Interviewer: The target is GSKIP domain-containing protein: MAIVPPPIPTFAEDTNQLSQEYGSFLHRVTVDDSDANRLYIKTKENVTLTVEFSSKGWKVCKVEPDDAPLQVKALENEIYEMPEGFLMAASDEFKRLWHESLVMKLSNLTRFGSDDGEEENKALHTCI

The starting nanobody, numbered sequentially, is: EVQLVESGGGLVQPGGSLRLSCAASDYLSNFLIIGWYRQAPGKGREFVAAIFLDGFIEYADSVKGRFTISRDNSKNTVYLQMNSLRAEDTAVYYCAAIRRADMDAVYWGQGTQVTVSS

Modelled complex:
Amino acid sequence: MAIVPPPIPTFAEDTNQLSQEYGSFLHRVTVDDSDANRLYIKTKENVTLTVEFSSKGWKVCKVEPDDAPLQVKALENEIYEMPEGFLMAASDEFKRLWHESLVMKLSNLTRFGSDDGEEENKALHTCI
Amino acid sequence: EVQLVESGGGLVQPGGSLRLSCAASDYLSNFLIIGWYRQAPGKGREFVAAIFLDGFIEYADSVKGRFTISRDNSKNTVYLQMNSLRAEDTAVYYCAAIRRADMDAVYWGQGTQVTVSS
């Protein structure tokens, strides 16, 4: 009997979870038409992250525009185990909303992600 | 199946200290947030403190400067150090958490009683 570390989630599961749970904290999440392992994530600060998932984790391949803040551009070519890592580093608004949403959910005050699918009709962060 | 077990409660005089423990049956890295709530008789549950996966910490205003939350990943345990205790801190203290794998559910412990009286 082998001791096996927890498996890394498949890309399809992680992409679905990212869109469902975190879509309202971002402007847009789009999967590449020809490469299901590549995502384009536009933050509320209007920065676009091109990310790829592989056995090594989540790689931030590109940060756009080229004049995005230096600390965000520095994410290029970094690899993260979880998408929250690069999202929090890239977007102060994502980090703020992520912290707020978890405290509210823990307090049983609101639910995020489970009701609304992937549409932009959830523009208000106070929607359940 | 995830379990959270609180311990460390007891009777203490005003100005005293207690340290509460919340032992999780899973790695702490699998939780997005672990926090402490308390409930005094006849009142609703009140947020006390939380520690997030990224290390961010939030406290209720009523406990800032007196309570400190921390974690020990090697023991899968989150601690609440409570100093300068007051009568109004008397409550059952609960640990609560959200797992990344099951973000629609909040896991609660059974609670530990803290009583602050002369």
């Amino acid at each position: 009997m082998a001791i096996v570390p927890p498996p890394i989630p498949t890309f399809a599961e992680d992409t679905n979870q990212l869109s469902q749970e975190y879509g309202s904290f971002l402007h847009r999440v789009t999967v590449d038409d020809s490469d299901a392992n590549r995502l384009y994530i536009k933050t509320k600060e209007n920065v676009t992250l091109t990310v790829e998932f592989s056995s090594k984790g989540w790689k931030v391949c590109k940060v756009e525009p080229d004049d995005a803040p230096l600390q965000v551009k520095a994410l290029e070519n970094e690899i993260y185990e979880m998408p929250e890592g690069f999202l929090m580093a890239a977007s102060d608004e994502f980090k703020r909303l992520w912290h707020e949403s978890l405290v509210m959910k823990l307090s049983n005050l609101t639910r995020f992600g489970s009701d609304d699918g992937e549409e932009e009709n959830k523009a208000l962060h106070t929607c359940i | 199946e995830v379990q959270l077990v609180e311990s460390g409660g007891g009777l203490v005089q005003p100005g005293g200290s207690l340290r509460l423990s919340c032992a999780a049956s899973d790695y702490l890295s699998n939780f997005l947030i672990i926090g402490w709530y308390r409930q005094a008789p006849g009142k609703g549950r009140e947020f006390v403190a939380a520690i997030f996966l990224d290390g961010f910490i939030e406290y209720a205003d009523s406990v800032k400067g007196r309570f400190t939350i921390s974690r020990d990943n090697s023991k899968n345990t989150v601690y609440l150090q409570m100093n300068s205790l007051r009568a109004e801190d008397t409550a059952v203290y609960y640990c609560a958490a959200i797992r990344r794998a099951d973000m629609d559910a909040v896991y609660w412990g059974q609670g530990t009683q803290v009583t602050v009286s002369s």

Designer: All structures and binding outcomes here are computed by a model, not measured.

Interviewer: What does the first step, L32F/I33F/L53N/A96P, do?

Designer: Predicted binding is greatly reduced, and no reliable pose emerges. In the parent, CDR1's L32 and I33 together cover target W98, L102, V103 and L106, while L53 in CDR2 and A96 in CDR3 only graze the target. These changes can't be separated here.

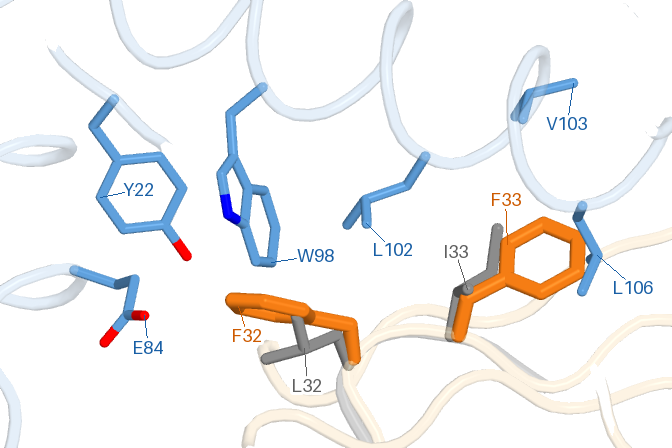
L32F/I33F on the parent's pose near target W98, L102, V103 and L106, with old side chains gray, new ones orange and the target's blue. In every panel, a dashed line is a polar contact in that particular model; only those that persist from model to model count as bonds in the text.

Interviewer: And R100Y, in CDR3?

Designer: Predicted affinity falls. R100 lies against target M82 and E84, forming a salt bridge with the latter. Tyrosine keeps only M82 in a shifted pose, so the positive charge probably matters.

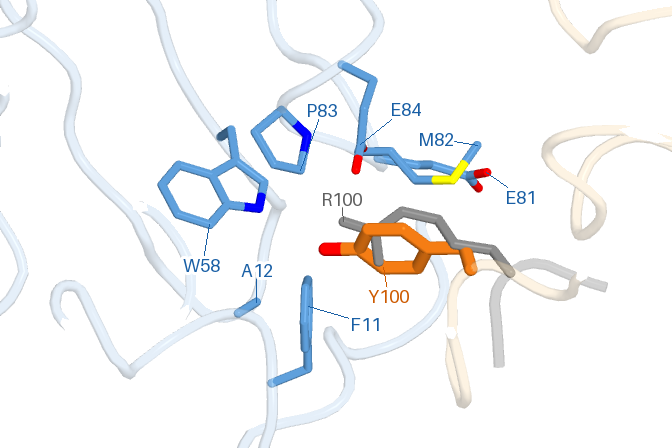
R100Y near target E81, M82 and E84.

Interviewer: What about F56T/D104Y?

Designer: Predicted binding is about the same. In CDR2, threonine touches target H99 as phenylalanine did. In CDR3, tyrosine replaces a like-charge encounter with target E21 by a hydrogen bond. As the pose shifts, binder D54 trades its hydrogen bond to H99 for a salt bridge with target K95. Gains and losses may cancel, and the parent stays.

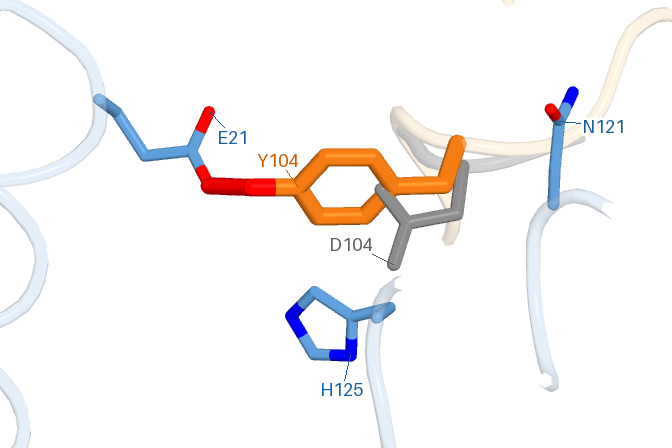
D104Y near target E21, with the old binder laid onto the new pose.

Interviewer: How does D54S/R100D fare?

Designer: It is far less likely to bind, by the model, which cannot place it reliably. D54 in CDR2 had contacted target M88 and hydrogen-bonded to H99. Serine may fall short there, and aspartate at 100 would face target E84 with the same charge. Either could be responsible.

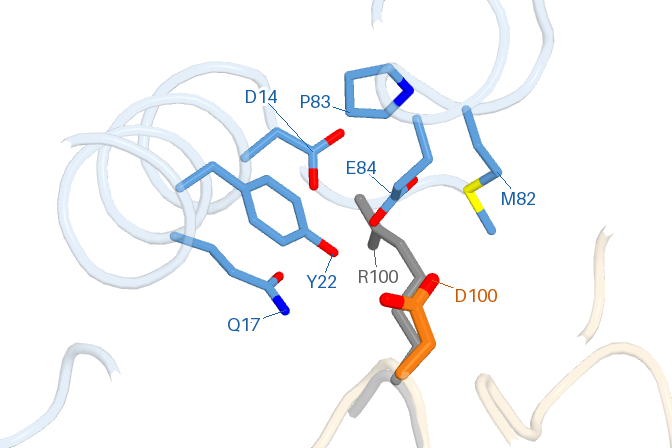
R100D on the parent's pose near target M82 and E84.

Interviewer: What happens with F52P, in CDR2?

Designer: Predicted affinity falls sharply, leaving no dependable pose. The F52 ring rests on target W98, H99, L102 and V103. Proline probably cannot cover that stretch of helix, and may distort the binder's backbone too.

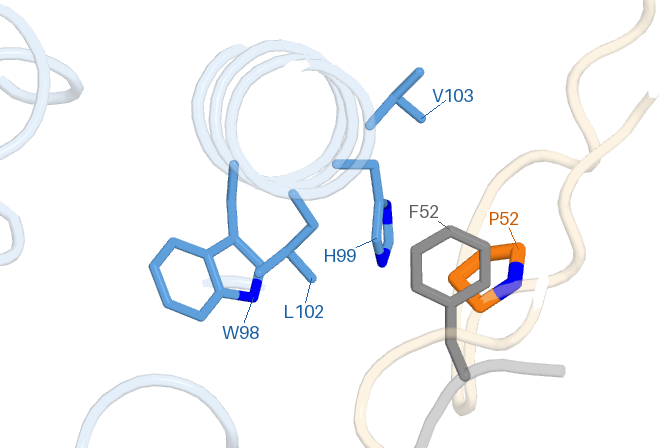
F52P near target W98, H99, L102 and V103.

Interviewer: And D104G?

Designer: Predicted binding is essentially unchanged, so the parent stands. Glycine removes the negative charge near target E21 and makes no lasting contact. That repulsion apparently costs little.

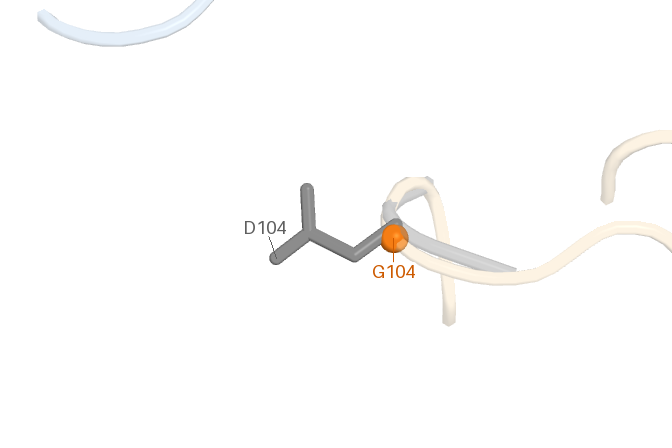
D104G with the old binder laid onto the new pose and no target residue close enough to draw.

Interviewer: What does I33F do alone?

Designer: Predicted binding is drastically reduced, with no trustworthy pose. I33 nestles against target L102, V103 and L106, where a rigid ring is probably too bulky. This change alone could account for the first step's result.

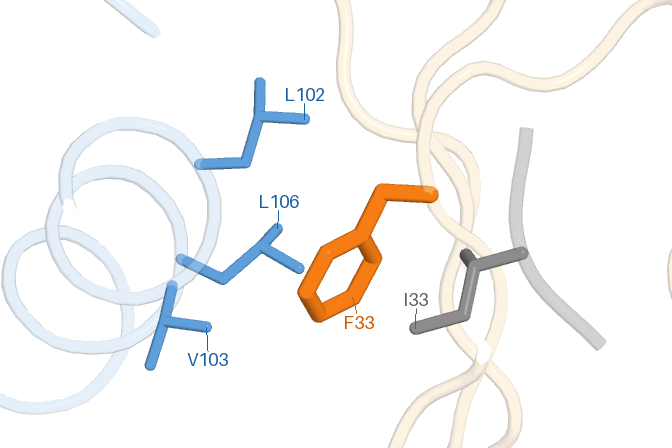
I33F near target L102, V103 and L106.

Interviewer: How about I33M/M103L?

Designer: That design is less likely to bind, by the model. M33 reaches the same target residues as isoleucine, but the pose moves, and framework Y37 loses its hydrogen bonds to target S107 while gaining one to V103's backbone. In CDR3, M103 had rested on target E21 and Y22, whereas leucine only skims Y22, E84 and K105. Both changes may contribute.

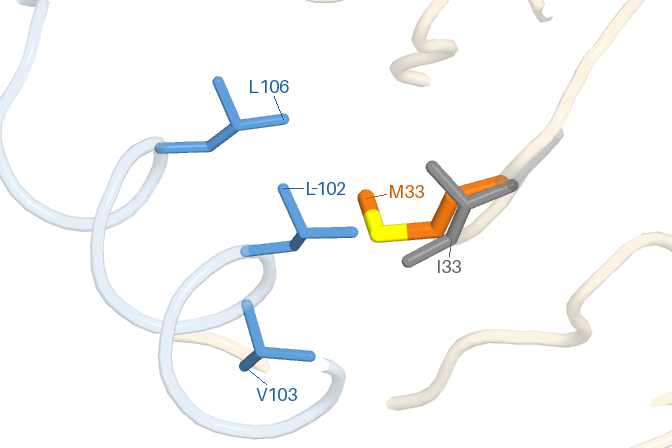
I33M near target L102, V103 and L106, with the old binder laid onto the new pose.

Interviewer: And I33L?

Designer: Predicted affinity drops steeply, and the model settles on no pose. Leucine matches isoleucine in size and hydrophobicity but branches farther from the backbone. The fit against target L102, V103 and L106 therefore seems to depend on shape.

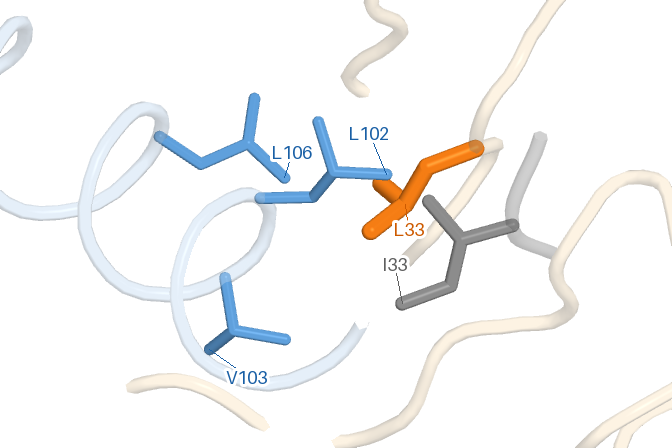
I33L near target L102, V103 and L106.

Interviewer: What about L53I, in CDR2?

Designer: Predicted affinity rises, and this becomes the parent. Both side chains just brush target W98. The pose shifts, with binder F52 leaving W98 and M103 leaving target E21, so the contacts don't explain the gain.

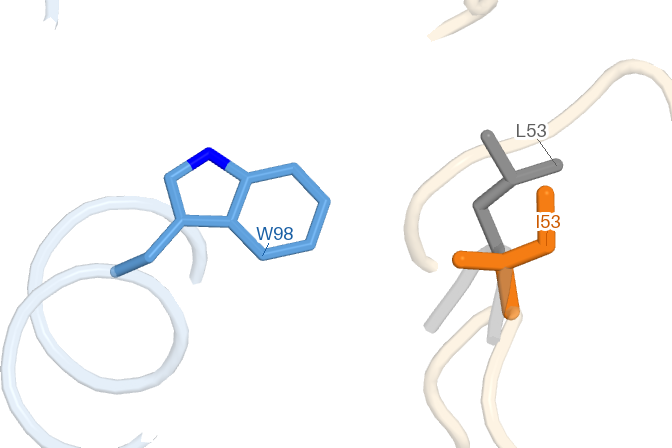
L53I near target W98.

Interviewer: What comes of F56G/M103Q/A105R/V106G?

Designer: Predicted binding is improved, and all four changes carry forward. G56 gives up most contact with target H99, and G106 trades valine's packing on target L106 for light touches from L106 to G113. Q103, where methionine only grazed the target, hydrogen-bonds through its backbone to K105. R105 skims target L109, F112 and G113, where alanine had no stable contact.

In the shifted pose, binder I98 gains target L109, D104 forms a salt bridge with K105, and Y37 switches its hydrogen bonding from S107 to V103's backbone. CDR3 may be settling better, but no single change earns the credit.

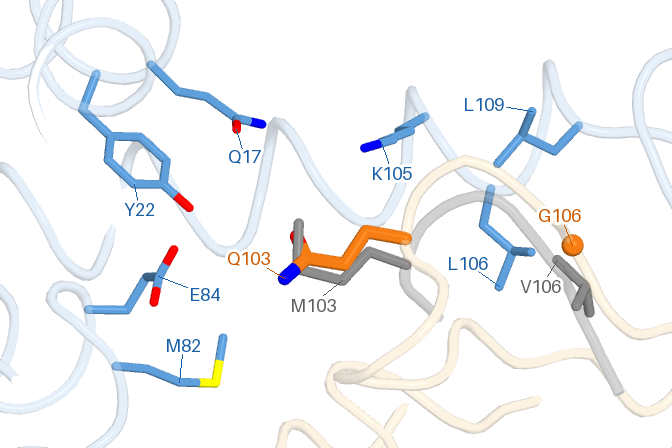
V106G and M103Q near target Y22, K105, L106 and L109.

Interviewer: Next, L32N/F52Q/A97D/R105K?

Designer: By the model, this is much less likely to bind, and its placement is uncertain. Polar amides replace L32 and F52, which covered target W98, H99, L102 and V103, while A97D puts a charge in CDR3 near target L106. R105K keeps its charge. Lost hydrophobic packing is a plausible cause.

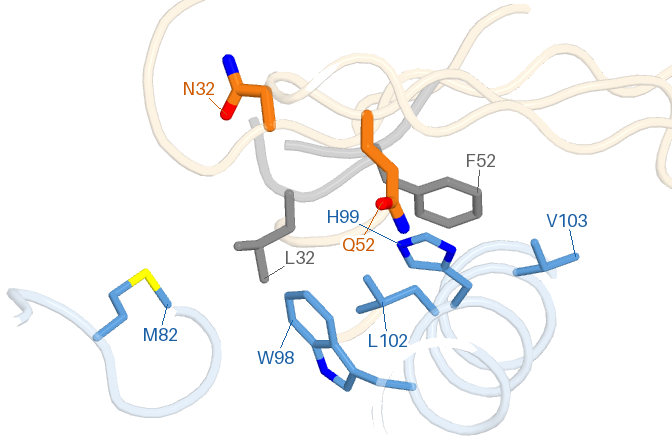
F52Q and L32N on the parent's pose near target W98, H99, L102 and V103.

Interviewer: And F52S/G106W?

Designer: There is a large fall in predicted affinity, without a credible pose. Serine removes the ring lying on target H99, L102 and V103, and tryptophan adds bulk where glycine just met target L106 and L109. The result echoes F52P, though crowding could also contribute.

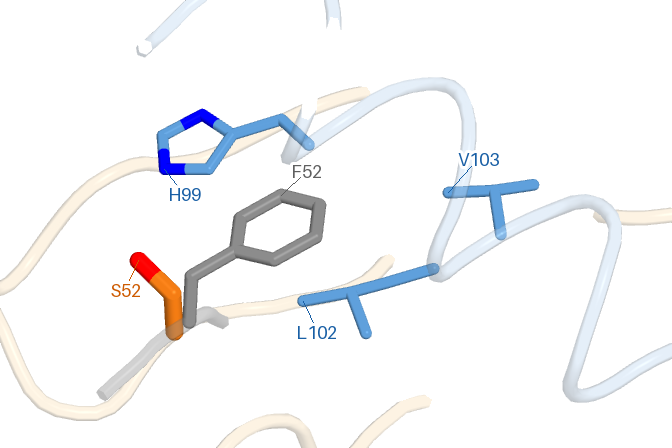
F52S on the parent's pose near target H99, L102 and V103.

Interviewer: What does L32F/D104S do?

Designer: The design is more likely to bind, by the model, and becomes the parent. F32 keeps leucine's contacts with target W98 and L102 and also reaches E84. S104 gives up the salt bridge with target K105 and only brushes L109, and Q103's backbone hydrogen bond goes too. The ring's wider coverage may outweigh those losses, though it isn't tested alone.

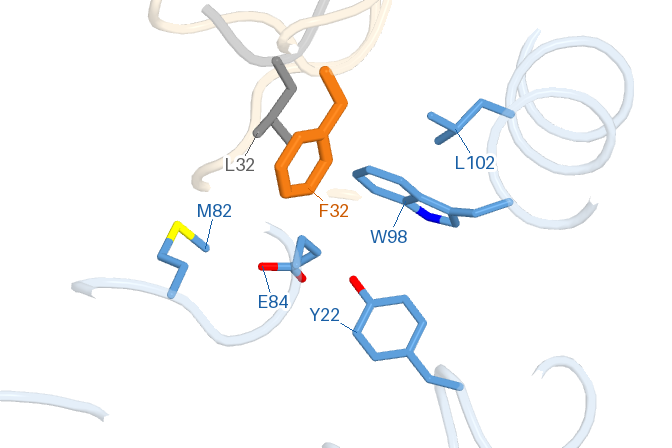
L32F near target E84, W98 and L102.

Interviewer: How about I33Y/F52T/R105I/G106M?

Designer: Predicted binding is heavily reduced, in a different pose. Y33 lies on target W98, H99 and L102, abandoning V103 and L106, and T52 loses the ring's contacts altogether. I105 grazes target A123 instead of L109. M106 presses on target K105 and L106, which apparently cannot make up for the disruption at 33 and 52.

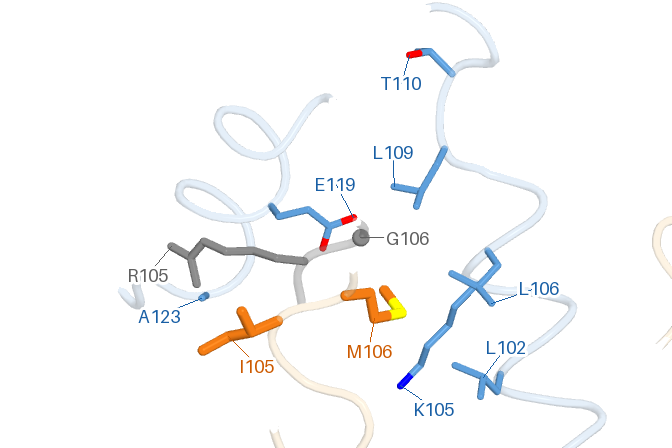
G106M and R105I near target K105, L106, L109 and A123.

Interviewer: And F32L/G106V?

Designer: Predicted affinity falls with these returns to the starting residues. L32 loses target E84, while V106 sits more firmly on target L106 and L109. As the pose shifts, binder Y37 regains its bonds to S107 and R100 switches from target E81 to E84, but I98 loses L109 and framework W108 loses L106. That supports F32 and G106 as a pair, without separating them.

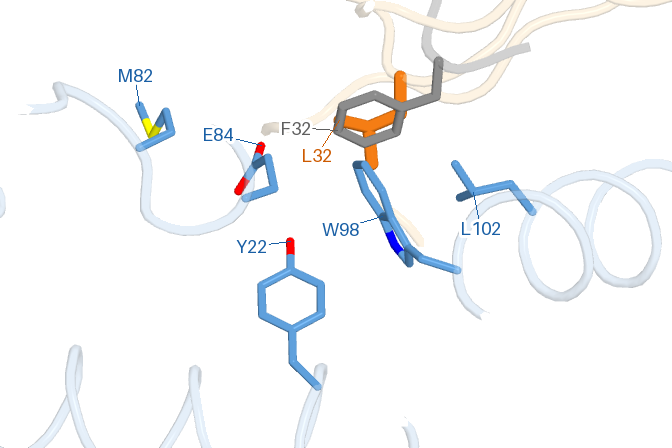
F32L near target E84, W98 and L102.

Interviewer: What about F32R/D54K?

Designer: Predicted binding is severely reduced, and no pose holds up. Arginine could in principle pair with target E84, but it replaces a ring resting on W98 and L102. Lysine displaces D54's hydrogen bond to target H99 and brings positive charge near K95. Either may be costly.

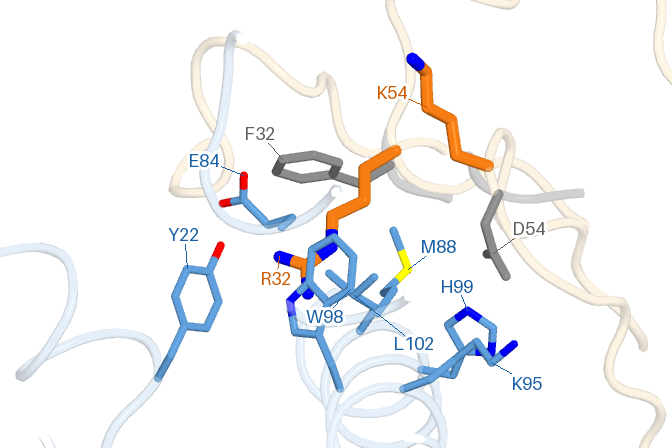
F32R/D54K on the parent's pose near target E84, K95, W98, H99 and L102.

Interviewer: Which design comes out best?

Designer: The one carrying L32F/L53I/F56G/M103Q/D104S/A105R/V106G. It is far more likely to bind than the start, by the model, and its interface is confidently predicted: EVQLVESGGGLVQPGGSLRLSCAASDYLSNFFIIGWYRQAPGKGREFVAAIFIDGGIEYADSVKGRFTISRDNSKNTVYLQMNSLRAEDTAVYYCAAIRRADQSRGYWGQGTQVTVSS

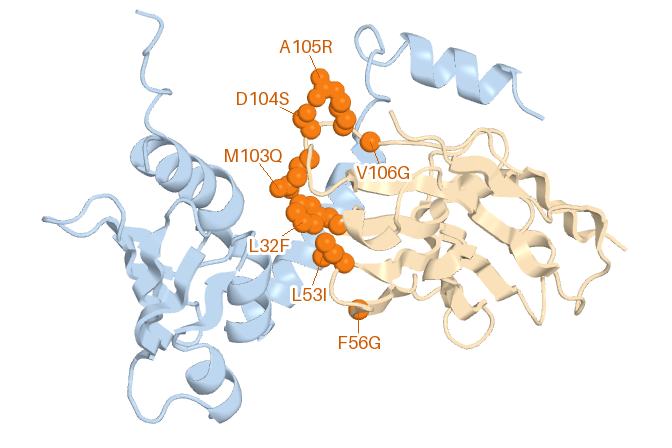
The final complex, with the target pale blue, the binder pale orange and side chains that differ from the start as orange spheres.

Interviewer: So what does this target want from a binder?

Designer: The predictions favor well-fitted hydrophobic cover on the target helix bearing W98, L102, V103 and L106. On the binder, that means isoleucine at 33, phenylalanine at 52 and probably at 32, and isoleucine over leucine at 53. F47, A96, I98 and W108 extend the packing.

Around that core, they favor keeping polar partners: Y37 for target V103's backbone, D54 for H99, and a positive R100 for E81 or E84. Q103, which ends up hydrogen-bonding to target Y22, and the small G106 also appear helpful, though only tested in combinations. Positions 56 and 104 look tolerant.

The predictions argue against replacing I33, even with leucine, against removing the ring at 52, and against losing the charge at 100. Polar residues at 32, replacements for D54 and bulky residues at 106 also fare poorly in the model, though always alongside other changes.